Scientist: The target is a chemoreceptor zinc-binding domain-containing protein from the Bacteroidota/Chlorobiota group.
Target: MVTKEAIDAALSAHAQWKKRLQDAATNGQSDFEVEIVKKDNECQFGKWLSSLSQEEKNSEDYQKIKTVHAEFHTIAGEILKLAISGQKTDAMKMLEFGGQYGVSTGKLVLALNSWKSKL
Starting nanobody, with both chains numbered straight through: QVQLVESGGGLVQAGDSLRLSCAASGRTLFLNSMAWFRQAPGKEREFVAAINLNFGPTYYADSVRGRFTISKDNAKNTVNLRMNSLKSEDTAIYYCAAADKDPGPKDPGEGDFAYWGQGTQVTVSS

In silico complex, binder last:
């Protein structure tokens, strides 16, 4: 069931990625695995999305969230890959203001808040 | 707003295995980590194991590495601690803990965790 609380939890969980990725780029290593981070169904929110009913999955809000959430994880995984493969400057460029991280986060946050407003 | 309930403790002999479970309820989607701590009589509570709930990295105290395994059961919203090759030194009250942030990578401390269970006794007889 879609609730404001579940959406707030998603906002909170995904807000933590900037620090995780900045730390990875700074340290050149991470406890997270690139191929797992790239998947949109390994986080609790992704698993929650998969658990929704077919009727809920047919909504436009679900479809938009599914798309922007997958894009977010793709970008996060790419940044992590750059960070741990010695390409610190490229990773940091994606994280800086106006980079791909901020663009993907912004789309996800807007979609989540739009969905929450209808609840 | 999160409640944690441990189960599975008991009396076993050295060399035995035991499985602890921690059931989380309430606002569990906000959780990023869960952990086990233990407290032996007369000692401070110490870190045992932790798991990142979103992506699965696990962390272990040196004293249990290779013997204990922390895992998450997604279907039951529980975190388990499989304890193999138990020693008398493993005798303690085992506490489940949870947080809305990642576990500290080097030294997860009690202060990193906001929610705590009541504990379950594990006694290992020689």
């Amino acid at each position: 069931m879609v609730t404001k609380e579940a959406i707030d939890a998603a906002l909170s969980a995904h807000a933590q990625w900037k620090k995780r990725l900045q730390d990875a780029a700074t340290n050149g290593q991470s406890d997270f695995e690139v191929e797992i981070v790239k998947k949109d169904n390994e986080c609790q929110f992704g698993k929650w999305l998969s658990s929704l009913s077919q009727e809920e999955k047919n909504s436009e809000d679900y479809q938009k969230i599914k798309t922007v959430h997958a894009e977010f994880h793709t970008i996060a995984g790419e940044i992590l890959k750059l960070a741990i493969s010695g390409q610190k400057t490229d990773a940091m460029k994606m994280l800086e203001f106006g980079g791909q991280y901020g663009v993907s986060t912004g789309k996800l946050v807007l979609a989540l808040n739009s969905w929450k407003s209808k609840l | 707003q999160v409640q944690l309930v441990e189960s599975g403790g008991g009396l076993v002999q050295a060399g035995d295995s035991l499985r602890l479970s921690c059931a989380a309820s309430g606002r569990t989607l906000f959780l990023n980590s869960m952990a086990w701590f233990r407290q032996a009589p007369g000692k401070e509570r110490e870190f045992v194991a932790a798991i990142n709930l979103n992506f699965g990295p696990t962390y272990y105290a040196d004293s249990v590495r290779g013997r204990f395994t922390i895992s998450k059961d997604n279907a039951k919203n529980t975190v388990n601690l499989r304890m193999n090759s138990l020693k008398s030194e493993d005798t303690a009250i085992y506490y489940c803990a949870a947080a809305d942030k990642d576990p500290g990578p080097k030294d997860p401390g009690e202060g990193d965790f906001a929610y705590w269970g009541q504990g379950t006794q594990v006694t290992v007889s020689s």
Structures and effects alike are computed by a structure prediction model, not measured, and real binding may differ.
The first candidate combines Arg27 to Gly, Thr28 to Ala and Asp102 to Asn. In CDR1, Arg27 packs against the target's Glu5 and forms a salt bridge with it, while Thr28 only grazes the target's Gln44. In CDR3, Asp102 forms a salt bridge with the target's Arg20. Does binding to the target drop?

Colleague: Yes, it's predicted to drop. The model can't place this variant with confidence, so there are no new contacts to read. Neither Gly nor Asn carries a charge, so losing the salt bridges may be the cause, but the mutations came together and can't be ranked.

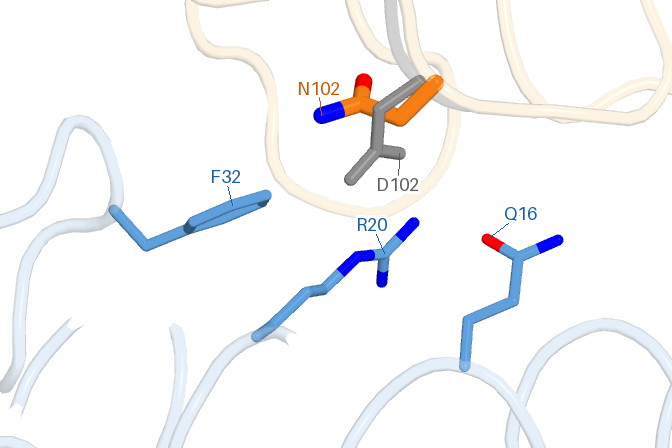
The Asp102 to Asn mutation, with the old side chain gray, the new one orange and the target's Gln16, Arg20 and Phe32 blue. Dashes in these pictures mark polar contacts in a single prediction; the text counts only contacts that most of the models share.

Scientist: Next, Asn54 to Asp in CDR2, with Pro105 to Arg and Lys106 to Arg in CDR3. Asn54 packs on the target's Cys43, and its side chain hydrogen-bonds to the backbone of Gln44. Pro105 just brushes the target's Asp31, and Lys106 has no steady contact. What is the impact on binding strength?

Colleague: Predicted binding strength increases, so all of these mutations enter the working design. Asp54 keeps the old contacts and adds a hydrogen bond to the Gln44 side chain. Arg106 gains a salt bridge with the target's Asp31, while Arg105 finds nothing steady. Elsewhere, the binder's Asn52 now packs on the target's Phe32, and Asp100 loses a backbone hydrogen bond to Gln16. The new charge pairing at Asp31 probably helps, though its share can't be isolated.

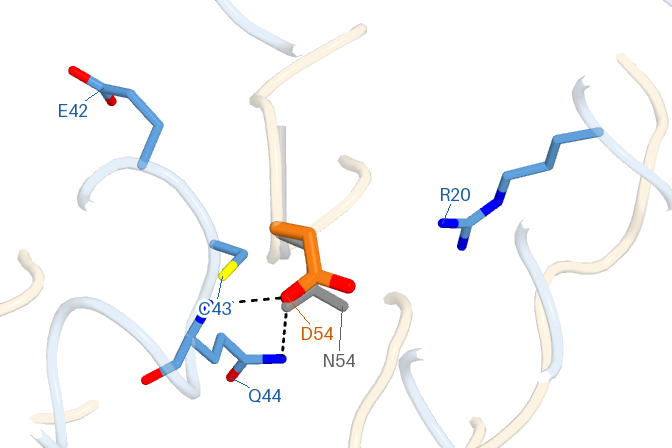
The Asn54 to Asp mutation beside the target's Arg20, Glu42, Cys43 and Gln44.

Scientist: Now Ser33 to Ala in CDR1, Pro57 to Leu in CDR2 and Pro103 to Ile in CDR3. Pro57 packs on the target's Asp31 and Phe32; the other two have no steady contact. Up, down or flat?

Colleague: Down, and by a large margin in the predictions. There is no trustworthy placement to inspect, so the contacts don't explain the fall.

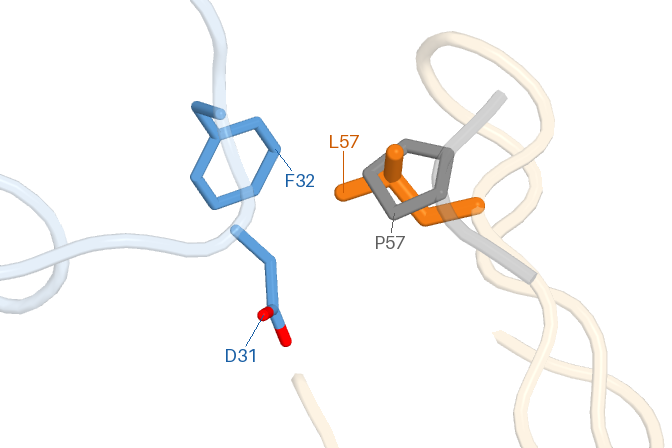
The Pro57 to Leu mutation, made alongside Ser33 to Ala and Pro103 to Ile, near the target's Asp31 and Phe32.

Scientist: Then take Pro57 to Leu by itself, with the same starting contacts on Asp31 and Phe32. Is it bad news for binding?

Colleague: Yes, bad news: a large predicted loss. In this working design, then, the one mutation is enough to do the damage. Again the model settles on no reliable arrangement, and since leucine is nonpolar too, the reason stays open.

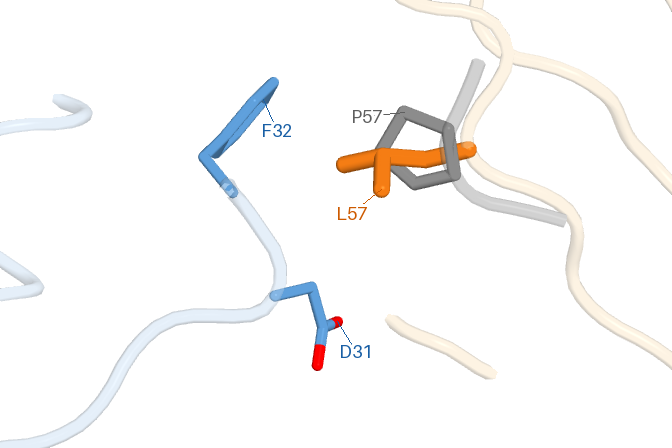
The Pro57 to Leu mutation on its own, near the target's Asp31 and Phe32.

Scientist: Asn32 to Pro, in CDR1. Asn32 now makes only slight contact with the target's Gln16 and Arg20. Should this be considered a gain-of-binding mutation?

Colleague: Yes, it's predicted to gain binding, and Pro32 joins the working design. Pro32 itself merely grazes Gln16. The larger change is at its neighbor Phe30, which now also packs on the target's Ala10, Gln44 and Phe45 while leaving Asp8. Some edge contacts go: Phe55 with Val37, and Asn74 with Lys47. The benefit is probably indirect, with an aromatic ring moving from an acidic neighbor to a more nonpolar patch.

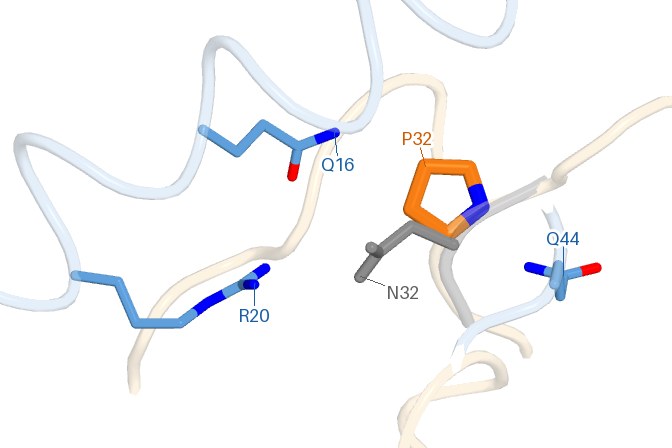
The Asn32 to Pro mutation near the target's Gln16, Arg20 and Gln44.

Scientist: This candidate pairs Asn52 to Leu with Pro57 to Leu, both in CDR2. Asn52 packs on the target's Phe32, and Pro57 on Asp31 and Phe32. Does binding drop?

Colleague: No, it's predicted to climb, and both leucines are carried forward. Leu57 keeps the contacts proline had, while Leu52 only skims Phe32. Asp54 loses its bond to the Gln44 side chain but keeps the one to that residue's backbone. The binder's Lys72 also no longer sits close to the target's Lys47, and easing that like-charge repulsion may help. Leu57 did badly alone, but in a design that still had Asn32 and Asn52, so we can't say which change makes it tolerable.

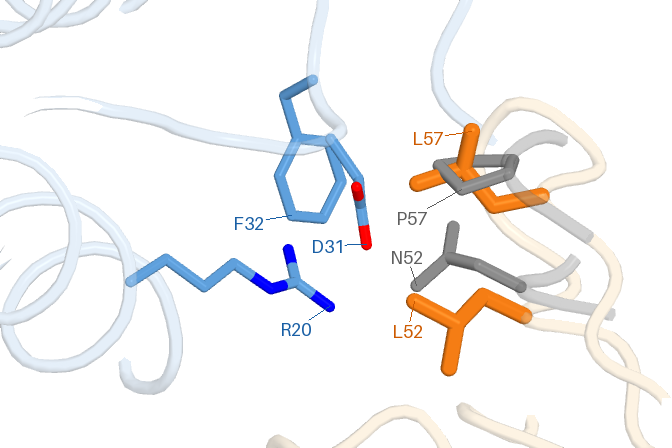
The Asn52 to Leu and Pro57 to Leu mutations near the target's Arg20, Asp31 and Phe32.

Scientist: In CDR3, Asp100 to Glu with Pro108 to Leu. Neither residue has a steady target contact. What is the impact on binding strength?

Colleague: Predicted binding strength decreases. The new residues don't touch the target steadily either, so the contacts offer no explanation. The working design stays as it was.

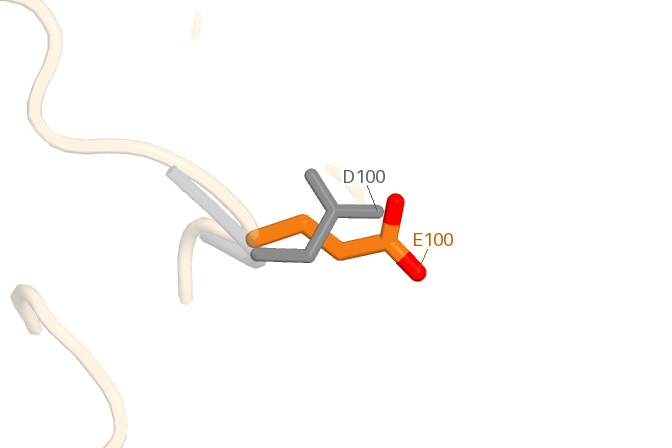
The Asp100 to Glu mutation, where no target residue is close enough to be drawn.

Scientist: Phe55 to Ile, a single mutation in CDR2. Phe55 packs on the target's Trp17, Phe32, Ile36, Glu42 and Cys43. Up, down or flat?

Colleague: Down, according to the predictions. Ile55 holds on to Phe32 alone, although the binder's Asp102 picks up some packing on Arg20. Isoleucine is smaller and has no ring, so it probably fills this site less well.

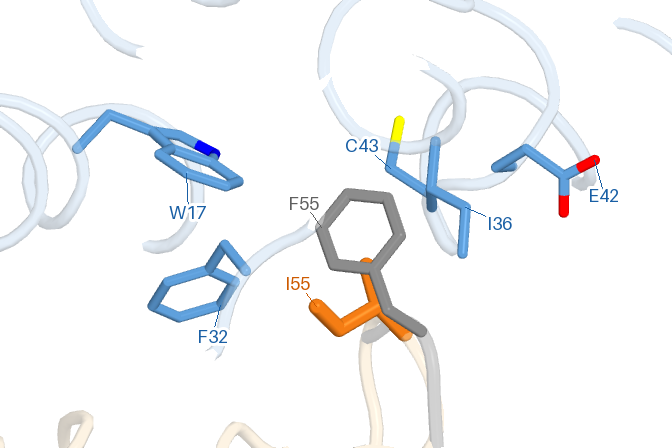
The Phe55 to Ile mutation among the target's Trp17, Phe32, Ile36, Glu42 and Cys43.

Scientist: What about Phe55 to Tyr, Leu57 to Gln and Asp102 to Trp? Phe55 sits in that same cluster, and Leu57 packs on the target's Asp31 and Phe32. Asp102 has its salt bridge with Arg20 and a backbone hydrogen bond to Gln16. Is this bad news?

Colleague: Yes, very bad news in the predictions. Tyr55 keeps every contact phenylalanine had. Gln57 still packs on Phe32 and hydrogen-bonds to the backbone of Asp31. Trp102, though, just grazes Gln16. An uncharged tryptophan can't replace the salt bridge, which is the clearest loss, but the three mutations aren't separated.

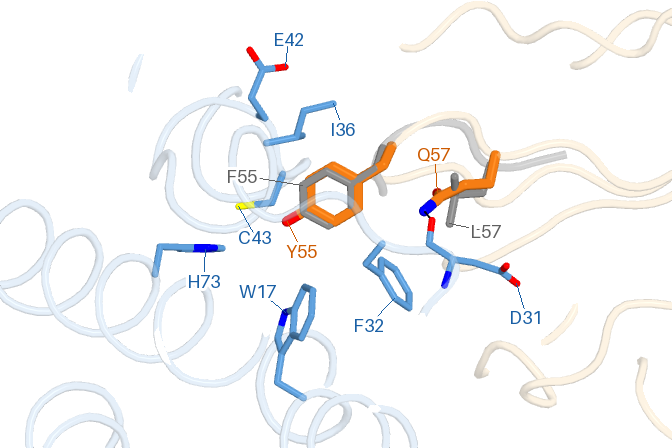
The Phe55 to Tyr and Leu57 to Gln mutations near the target's Trp17, Asp31, Phe32, Ile36, Glu42, Cys43 and His73.

Scientist: Phe55 to Val, Leu57 to Tyr and Arg106 to Lys, then. The first two start from the contacts just described, and Arg106 from its salt bridge with the target's Asp31. Is it a gain-of-binding variant?

Colleague: No, it's predicted to lose binding, and heavily. The model gives no dependable placement. Valine, like isoleucine, is smaller than phenylalanine and has no ring, which may contribute, but the blame can't be divided.

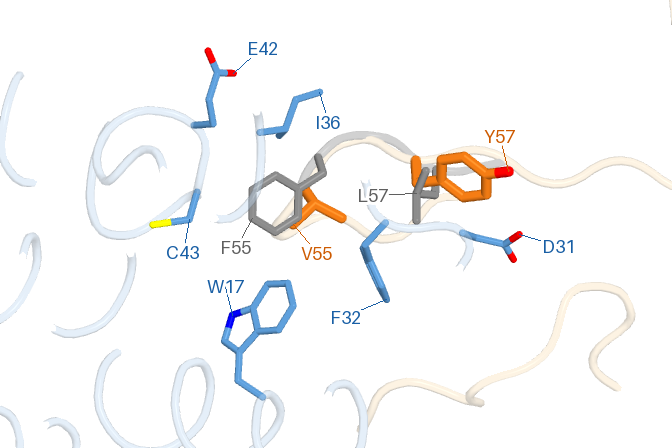
The Phe55 to Val and Leu57 to Tyr mutations near the target's Trp17, Asp31, Phe32, Ile36, Glu42 and Cys43.

Scientist: Phe55 to His and Leu57 to Pro, with Gly104 to Asn in CDR3. Phe55 and Leu57 have their usual contacts; Gly104 has none that is steady. Does binding drop?

Colleague: Yes, it's predicted to drop, even though contacts are added. His55 and Pro57 keep their predecessors' partners, and Asn104 packs on the target's Lys19 and hydrogen-bonds to Asp23. Asp54 regains its bond to the Gln44 side chain, but Lys72 is again close to Lys47. Histidine's greater polarity may suit the Phe55 site less, though this bundle can't prove it.

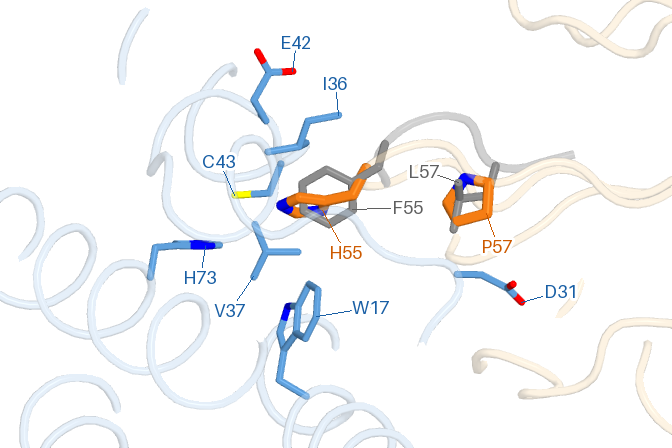
The Phe55 to His and Leu57 to Pro mutations near the target's Trp17, Asp31, Ile36, Val37, Glu42, Cys43 and His73.

Scientist: Leu57 to Pro again, now with Lys101 to Ala and Arg106 to Lys in CDR3. Leu57 packs on Asp31 and Phe32, Lys101 barely meets the target's Gln16, and Arg106 pairs with Asp31. What is the impact?

Colleague: Predicted binding strength decreases. Pro57 keeps its packing, Lys106 keeps the salt bridge, and Ala101 still grazes Gln16. The visible loss is Asp102's backbone hydrogen bond to Gln16, which may matter, but no single mutation can be held responsible.

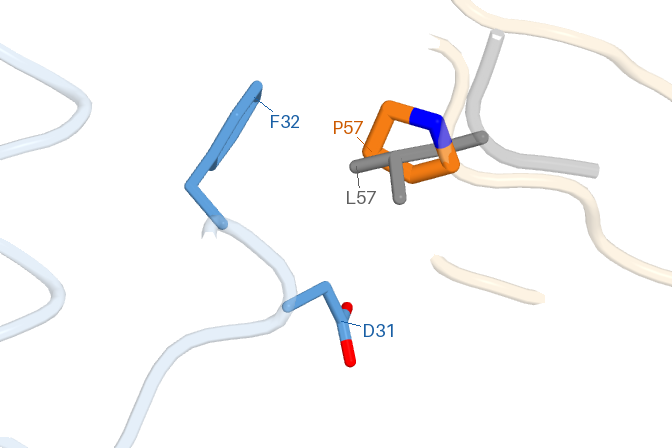
The Leu57 to Pro mutation near the target's Asp31 and Phe32.

Scientist: Phe30 to Gly in CDR1, with Asp54 to Glu and Phe55 to Tyr in CDR2. Phe30 packs on the target's Ala9, Ala10, Gln44, Phe45 and Trp48. Asp54 packs on Cys43 and Gln44 and bonds to the Gln44 backbone, and Phe55 is in its cluster. Up, down or flat?

Colleague: Down, with a large predicted loss and no reliable placement. Glycine has no side chain to fill the Phe30 site, a likely contributor, but the other two changes may share the blame.

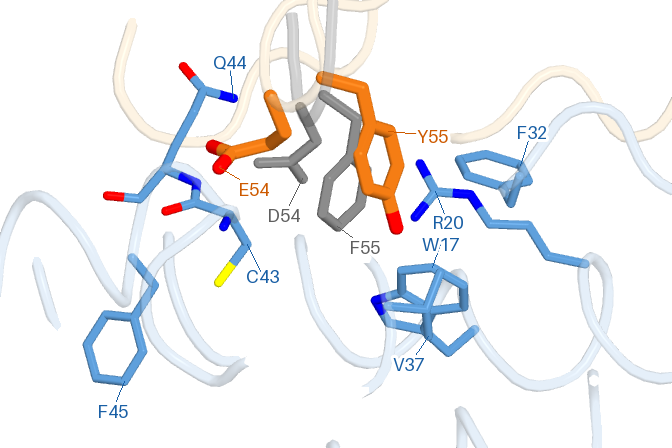
The Asp54 to Glu and Phe55 to Tyr mutations, laid onto the earlier design's pose, near the target's Trp17, Arg20, Phe32, Val37, Cys43, Gln44 and Phe45.

Scientist: Phe30 to Pro, with Leu53 to Ala in CDR2. Phe30 has the same helix contacts, and Leu53 only skims Gln44. Bad news for binding?

Colleague: Yes, and again the predicted loss is large, with no confident arrangement to read. Proline is smaller than phenylalanine and not aromatic, so it probably can't cover the same patch. Leu53's part is unknown.

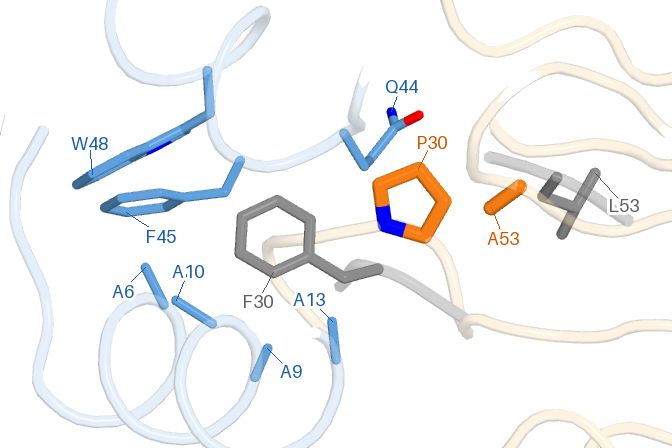
The Phe30 to Pro and Leu53 to Ala mutations near the target's Ala6, Ala9, Ala10, Ala13, Gln44, Phe45 and Trp48.

Scientist: Arg27 to Tyr and Phe30 to Asn, both in CDR1. Arg27 no longer has a steady contact in the working design, while Phe30 still packs on its helix patch. Does this one gain binding?

Colleague: No, it's predicted to lose a great deal. The placement is unreliable here too. Asparagine is polar and lacks a ring, a poor match for a largely nonpolar patch, though Tyr27 came along with it.

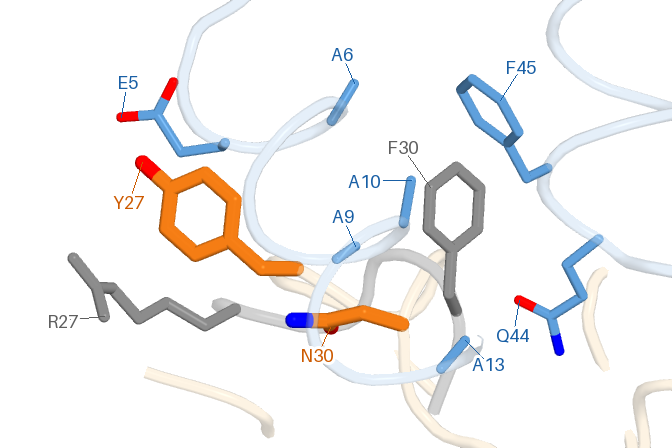
The Arg27 to Tyr and Phe30 to Asn mutations near the target's Glu5, Ala6, Ala9, Ala10, Ala13, Gln44 and Phe45.

Scientist: Pro32 to His, alone. Pro32 packs on the target's Gln16. Does binding drop?

Colleague: Yes, far down in the predictions, even though His32 makes more contacts of its own: hydrogen bonds to Ser12 and Gln16, and packing on Ala13 and Gln16. Meanwhile Phe30 loses Ala10, Gln44 and Phe45 and returns to Asp8. That reverses what Asn32 to Pro brought, so the likely cost is Phe30's displacement.

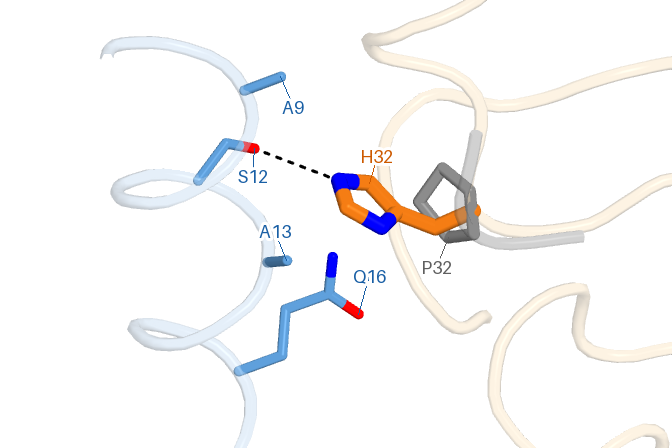
The Pro32 to His mutation near the target's Ala9, Ser12, Ala13 and Gln16.

Scientist: So which design is the overall best?

Colleague: The working design with Pro32, Leu52, Asp54, Leu57, Arg105 and Arg106. It is predicted to be far better than the start, with moderate confidence in its interface.
Final design: QVQLVESGGGLVQAGDSLRLSCAASGRTLFLPSMAWFRQAPGKEREFVAAILLDFGLTYYADSVRGRFTISKDNAKNTVNLRMNSLKSEDTAIYYCAAADKDPGRRDPGEGDFAYWGQGTQVTVSS

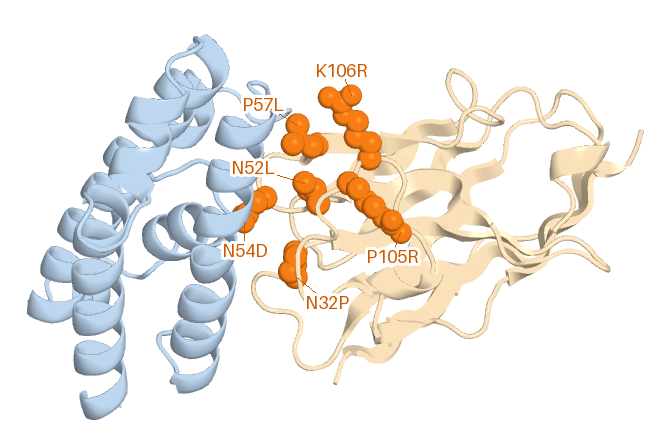
The whole final complex, with the target pale blue, the binder pale orange and the side chains that differ from the start as orange spheres.

Scientist: What does this target want from a binder?

Colleague: The predictions favor two aromatic anchors. Phe30 covers the patch around Ala9, Ala10, Phe45 and Trp48; Gly, Pro and Asn there all came with large losses, though always alongside other mutations. Phe55 fills the site around Trp17, Phe32 and Ile36. Ile alone weakened it, and candidates with Val, Tyr or His also fell, so keep a phenylalanine.

Position 32 favors a compact proline that lets Phe30 settle; Asn and His both did worse in direct comparisons. Position 57 favors a nonpolar side chain against Asp31 and Phe32, but it depends on context: leucine failed alone early on, then worked with Leu52 in a design that had Pro32.

Charge matters at the rim. Arg106 suits the target's Asp31, and Asp102 suits Arg20; avoid uncharged residues at 102, though that advice rests on bundled mutations. Asp54 fits beside Gln44, and the longer Glu appeared only in a losing bundle. Above all, don't just add contacts: His32 and Asn104 both brought new ones, and both candidates were predicted to bind less well.